The target is the CRISPR type III-B/RAMP module-associated protein Cmr5, from Verrucomicrobiota.

Target sequence: MRINTPTANNPDKSSSSAMKNLEQIRAQSALDAVKEQPDMKRSGVNKLPAMIIANGLLATAAFCNAEGGGESRDDMKKALTATAKHLADRGHLAPKTASVEAMIADLSKRDSHHLQRATAEALAFIAYLKRFAKKD

Starting minibinder: SIEKRHLKMFSDQVKKFRDLAKAGEYDELRKIERQAAREARKAEGRHIFLAQLFGFLAAMARQILREAAEGNN

A model of the two together, with the target as the first chain:
């Protein structure tokens, strides 16, 4: 039984490089993000999923980017910066998007279906970020 | 742009909530909560960005008011 044929069901994509499953991509991206920002604290990252689910990705990002927004803002903003880079790498944002402000500017112009897909990917990525961020 | 203007308004309101909570101005927070909730409902189905921003403002005001009413020290 050939197990590696999932790349064949998208032939144009299969010619670009060895295919990884989406969970491996998310996990590696989160590990790289924590290495880039080693002082990102898990307690800040942990707050993001509930905020995003309750209020949406755009409002959560706007809050973390706003002045005087509250405690743990720095750790939440670090996590959302990593999220923006991951979303850009996955094609949900303009290439090389690397800031919370740029993510807001991009997603605020997209339709609701695109925002929904980007939000789902953000939540899946943040789940790995929570596991790898430094416990405080 | 229109998006930057909405983000400026949002940022200003978030800062105002912190100031109002610090000053104990809970009647003003209740008024703003009701206004933000109304605006979120008006934007629902028409402008997803605005619905999210106003929805967040309403939720933030409610959380501050809930914490104050529960007597959290």
């Amino acid at each position: 039984m050939r197990i590696n044929t999932p790349t064949a069901n998208n032939p144009d994509k299969s010619s670009s490089s060895a295919m990884k499953n989406l969970e491996q991509i998310r996990a590696q991206s989160a590990l790289d993000a924590v290495k880039e920002q080693p002082d990102m604290k898990r307690s800040g990252v942990n707050k993001l999923p509930a905020m995003i689910i309750a209020n949406g990705l755009l409002a959560t990002a706007a809050f973390c980017n706003a002045e005087g927004g509250g405690e743990s803002r720095d750790d939440m903003k670090k996590a959302l910066t990593a999220t923006a880079k991951h979303l850009a790498d996955r094609g949900h944002l303009a290439p090389k998007t690397a800031s919370v402000e740029a993510m807001i500017a991009d997603l605020s112009k997209r339709d609701s279906h695109h925002l929904q897909r980007a939000t789902a990917e953000a939540l899946a990525f943040i789940a790995y970020l929570k596991r790898f961020a430094k416990k405080d | 742009s229109i998006e930057k203007r909405h983000l400026k308004m949002f940022s200003d309101q978030v800062k105002k909530f912190r100031d109002l909570a610090k000053a104990g101005e809970y009647d003003e927070l209740r008024k703003i909560e009701r206004q933000a909730a109304r605006e979120a409902r008006k934007a629902e189905g028409r402008h997803i960005f605005l619905a999210q921003l106003f929805g967040f403002l309403a939720a933030m005001a409610r959380q501050i008011l809930r914490e104050a009413a529960e007597g959290n020290n």

All structures and changes in binding described here were predicted, not measured.

The first trial made the changes F49L+Q52E in the binder's third helix. Phe49 had rested against target Leu58, Ile104 and Ser108, while Gln52 had touched target Gly56 and hydrogen-bonded to the backbone of Leu58 and Ala59. Under this variant, interaction with the target was predicted to be favoured, and both changes were kept. Leu49 retained the same partners, and Glu52 preserved the hydrogen bonds while also packing against target Leu58 and Ala59. Elsewhere, binder Leu7 gained target Ala62, binder Ile48 traded target Leu115 for Asp111, and binder Leu53 and Met60 lost contacts. A carboxylate may suit those backbone NH groups better than an amide does, but neither change was tested alone.

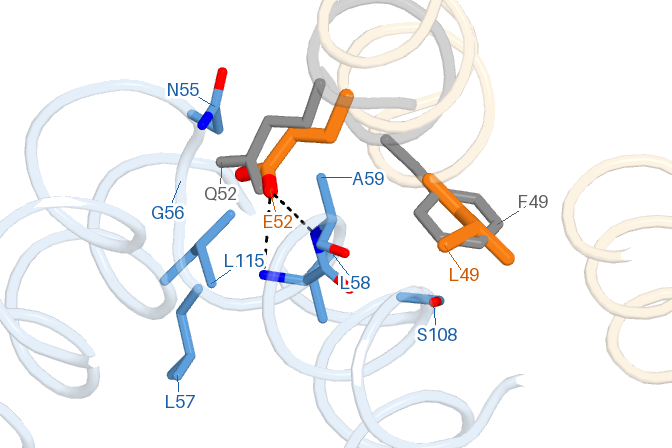
F49L+Q52E near target Gly56, Leu58, Ala59 and Ser108, with old side chains gray, new ones orange and target residues blue. Here and below, any dashes link polar atoms that lie close in one sampled model; a bond that most other predictions lack is treated as absent in the text.

The second trial introduced R18E in the first helix, where binder Arg18 had lain close to target Arg73. The model suggested that R18E enhanced recognition of the target, and it was carried forward. Glu18 formed a salt bridge with Arg73, so the gain probably came from turning repulsion into attraction.

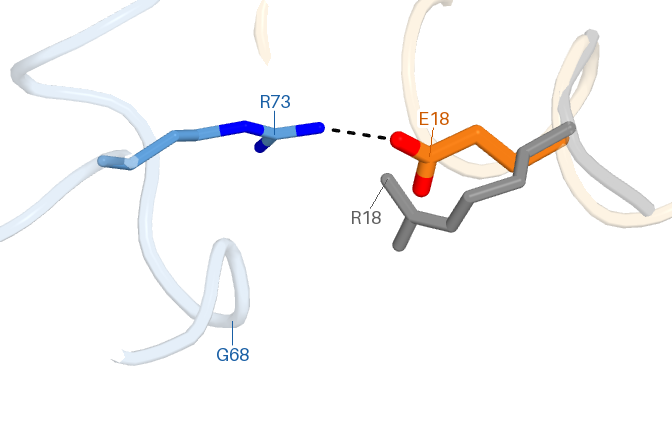
R18E beside target Gly68 and Arg73.

In the third trial, F10I replaced a first-helix ring that had lain against target Ala62 and Phe63. The variant was predicted to leave the binder far less able to bind than the best design so far, and was dropped. No reliable bound structure emerged. The shorter, β-branched isoleucine presumably could not cover the same nonpolar surface.

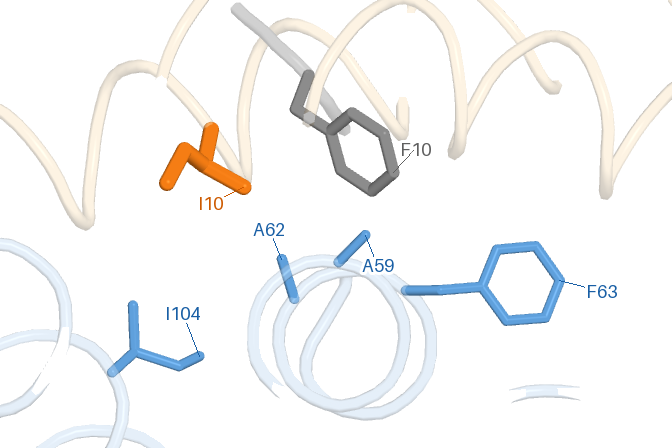
F10I with target Ala59, Ala62, Phe63 and Ile104.

The fourth trial, F56Y, added a hydroxyl to a third-helix ring that had contacted target Asn55, Ala59 and Phe63. This form was expected to grip the target much less tightly, so Phe56 stayed. Tyr56 touched the same residues, leaving the loss unexplained by contacts. One possibility is that the hydroxyl was shielded from water without gaining a partner.

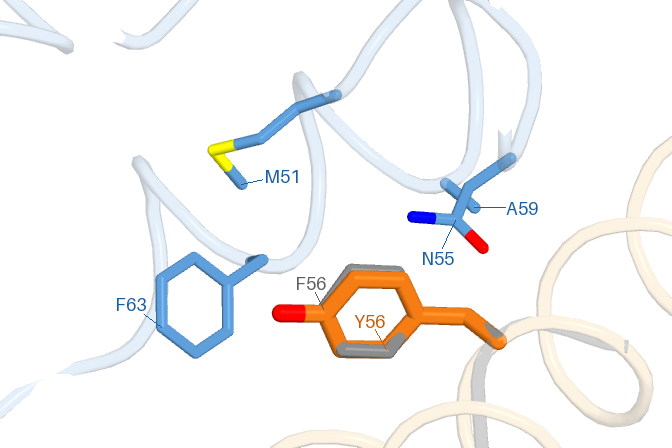
F56Y among target Met51, Asn55, Ala59 and Phe63.

The fifth trial, E52R, reversed the charge of the binder residue that had met target Gly56 and the backbone of Leu58 and Ala59. Interaction was computed to be strongly disfavoured, and the change was rejected. Arg52 merely grazed target Leu107, Ser108 and Arg110, while binder Ile48 lost target Asp111 and Ser112, and binder Leu49 lost target Leu58. Arginine's long side chain donates rather than accepts hydrogen bonds, which probably excluded it from the site and unsettled its neighbours.

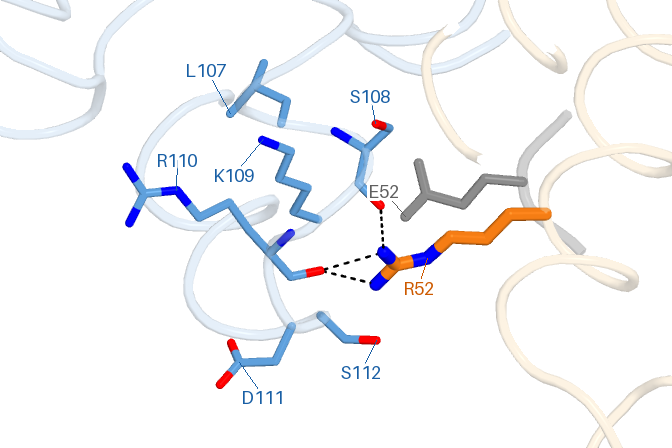
E52R near target Leu107 to Ser112, with the old binder laid onto the new pose.

In the sixth trial, A59G removed a methyl group from the binder's third helix that had only brushed target Asn55. The model suggested that recognition was essentially unaffected, and the alanine was retained. Gly59 made no lasting contact, implying that the original touch contributed little.

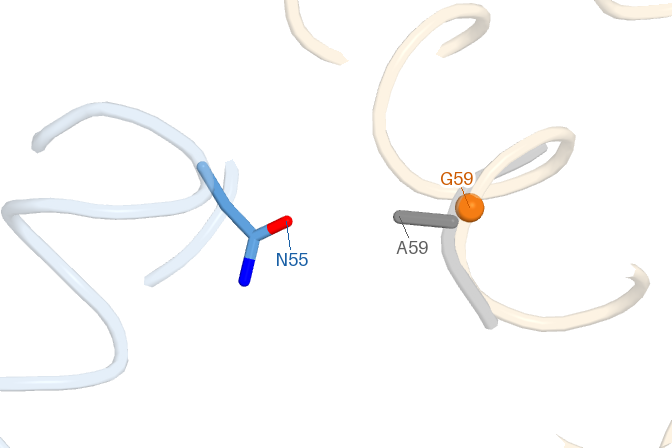
Binder A59G beside target Asn55.

The seventh trial made L7Y in the first helix, where the leucine had nestled against target Ala62 and Ile104. The binder was predicted to be far less able to bind, and Leu7 stayed. The variant could not be placed on the target with confidence. A larger, rigid ring with a polar tip may not have fitted this hydrophobic space.

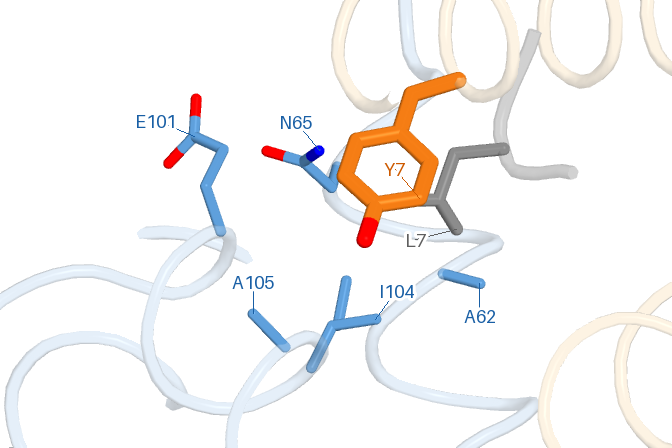
L7Y with target Ala62, Glu101 and Ile104.

The eighth trial combined Q13M+E52Q. Gln13, in the binder's first helix, had made no consistent contact, whereas Glu52 had bonded to the backbone of target Leu58 and Ala59. The modelled grip was much weaker, and neither change was kept. No dependable complex was obtained. Loss of the carboxylate seems the likelier cause, although glutamine had made those hydrogen bonds in the starting design and an effect of Met13 cannot be excluded.

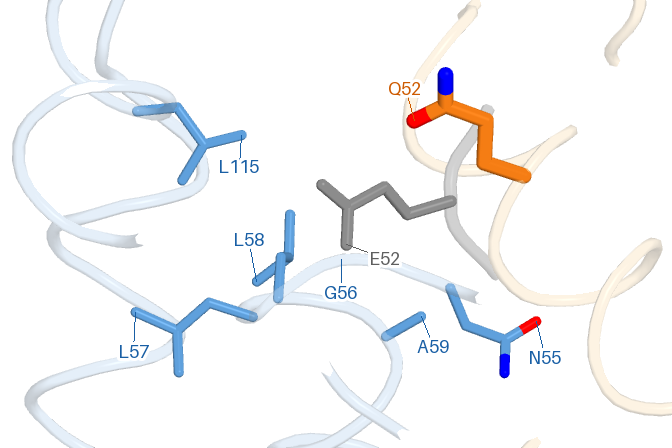
E52Q near target Gly56, Leu58 and Ala59.

The ninth trial, F10W, enlarged the binder ring that had covered target Ala62 and Phe63. Interaction was predicted to be heavily disfavoured, and Phe10 was retained. The binding geometry was uncertain, so no new contacts could be assigned. Together with F10I, this suggested that the site needed the size and shape of a phenyl ring as well as hydrophobicity.

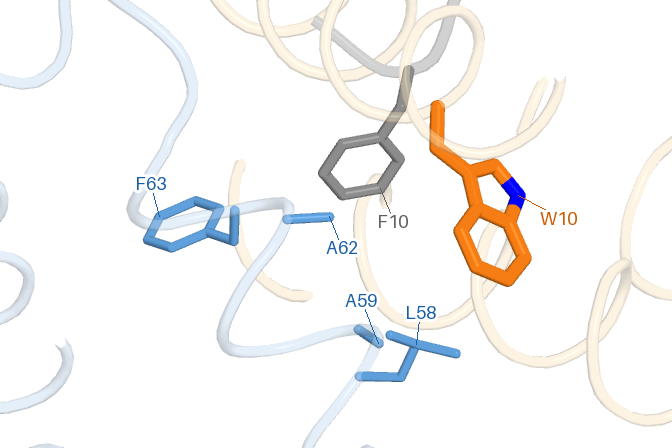
F10W with target Leu58, Ala59, Ala62 and Phe63.

In the tenth trial, V14E+I48N altered the first and third helices. Val14 had leaned on target Phe63, and Ile48 on target Asp111 and Ser112. According to the model, the pair greatly hindered recognition, and it was set aside. There was no trustworthy pose to inspect. Both changes put polar groups where hydrocarbon had done the packing, and either might have been responsible.

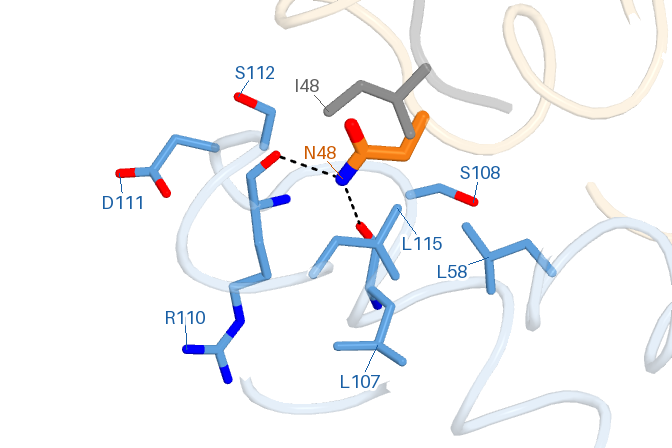
I48N near target Asp111, Ser112 and Leu115.

The eleventh trial, F56V, exchanged the binder ring that had spanned target Asn55, Ala59 and Phe63. The variant was expected to leave the binder much less able to bind, and was discarded. It found no well-defined position on the target. Valine was probably too short to reach across this patch, and it is also less suited to helices.

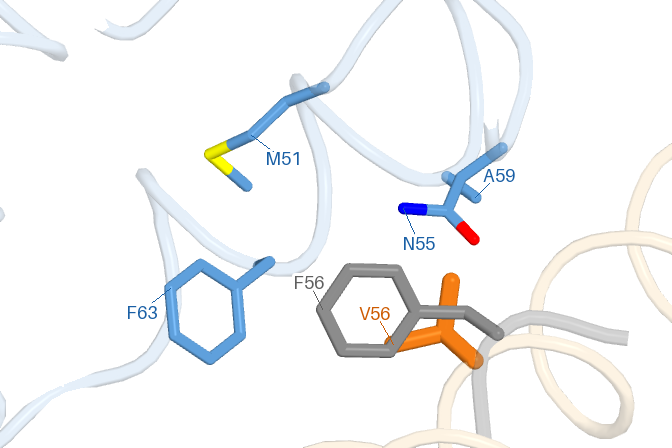
F56V with target Met51, Asn55, Ala59 and Phe63.

The twelfth trial paired L49I+E52L. Leu49 had contacted target Leu58, Ile104 and Ser108, next to the hydrogen bonds from binder Glu52 to the target backbone. This form was computed to hold the target far less tightly, and was not kept. Its contacts could not be established. Leucine's side chain cannot make those hydrogen bonds, and the different branching of Ile49 may have added a packing penalty.

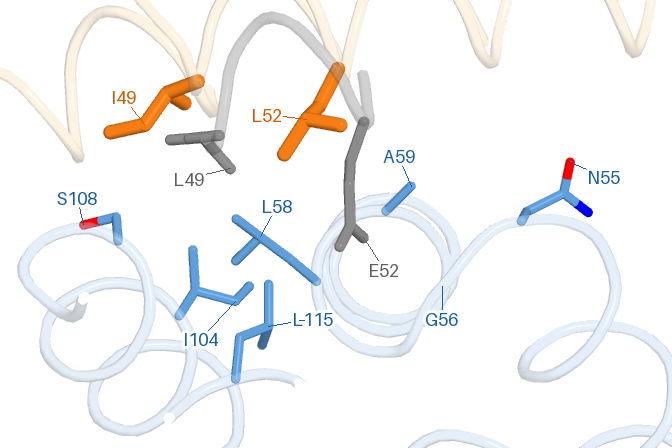
L49I+E52L among target Gly56, Leu58, Ala59, Ile104 and Ser108.

The thirteenth trial made K4R+V14R in the first helix, where Lys4 had lightly touched target Glu101 and Val14 had sat against target Phe63. Predicted interaction was strongly disfavoured, and both changes were dropped. No convincing bound arrangement emerged. As with V14E, a charged side chain may have been a poor partner for Phe63, though position 14 was never changed alone.

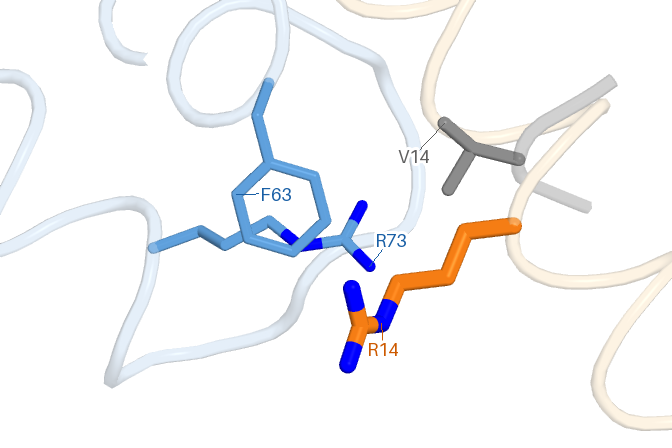
V14R near target Phe63 and Arg73, with the variant laid onto the earlier design's pose.

The fourteenth trial combined F56M+A59V. Binder Phe56 had pressed against target Asn55, Ala59 and Phe63, and the binder's own Ala59 had just reached that asparagine. The model suggested that recognition was severely hindered, and the pair was rejected. Both new residues kept the old partners, so the contacts offered no explanation. Flexible methionine may have been a poor substitute for a flat ring, or valine may have strained the helix.

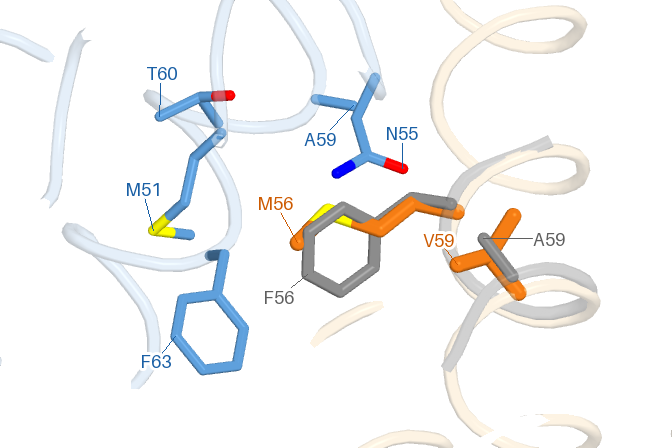
F56M+A59V with target Met51, Asn55, Ala59 and Phe63.

In the fifteenth trial, E3V replaced a glutamate near the start of the first helix that had rested on target Ala105. The variant was predicted to leave the binder better able to bind, and it became the best design so far. Val3 touched the same alanine, so no new partner accounted for the gain. A small nonpolar side chain plausibly matched the target's methyl group better than a charged one.

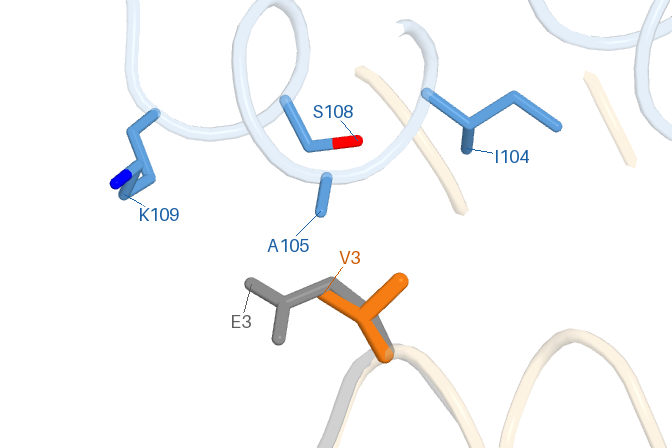
E3V beside target Ile104, Ala105, Ser108 and Lys109.

The sixteenth trial tested E52L alone. Glu52 had lain against target Gly56 and Leu58 and bonded to the backbone of Leu58 and Ala59. This form was expected to grip far less tightly, and the glutamate stayed. Leu52 kept only the packing against Leu58, while binder Ile48 lost target Asp111 and binder Leu49 lost target Leu58. A new hydrogen bond from binder Ser11 to the backbone of target Glu67 apparently could not compensate for the missing polar anchor.

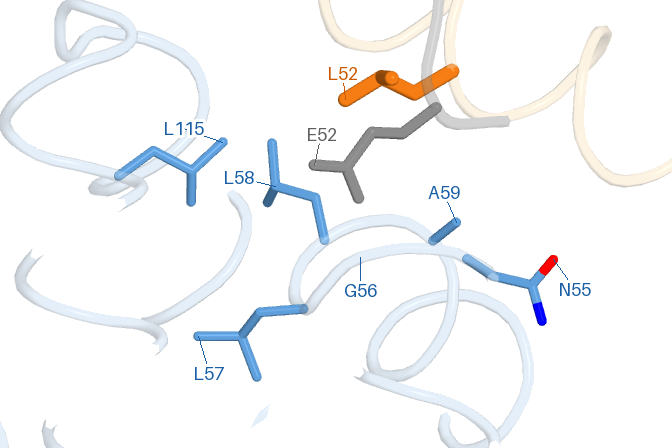
E52L near target Gly56, Leu58 and Ala59.

The best design overall carried E3V+R18E+F49L+Q52E. It was predicted to bind far better than the starting design, and its interface was modelled with confidence.

Final sequence: SIVKRHLKMFSDQVKKFEDLAKAGEYDELRKIERQAAREARKAEGRHILLAELFGFLAAMARQILREAAEGNN

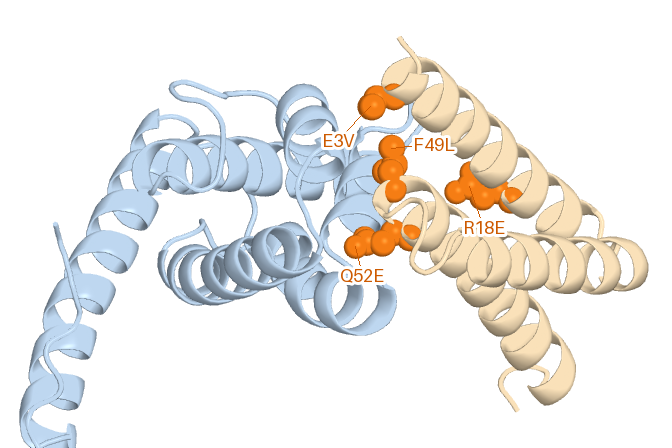
The final complex, with the target pale blue, the binder pale orange and side chains that differ from the start as orange spheres.

Against Cmr5, the predictions favoured closely fitted nonpolar packing around a polar anchor, binder Glu52, which bonded to the backbone of target Leu58 and Ala59. Phenylalanine was preferred at binder positions 10 and 56, both against target Phe63, and leucine over tyrosine at position 7. Valine at position 3 suited target Ala105, and glutamate at position 18 complemented target Arg73. Binder Val14, Ile48 and Leu49 supplied further aliphatic packing, though their individual contributions were not isolated, while binder Ala59 appeared to matter little. The predictions argued against replacing the carboxylate at position 52, reshaping either phenylalanine or facing Arg73 with a positive charge, and, less certainly, against charged or polar side chains at positions 14 and 48.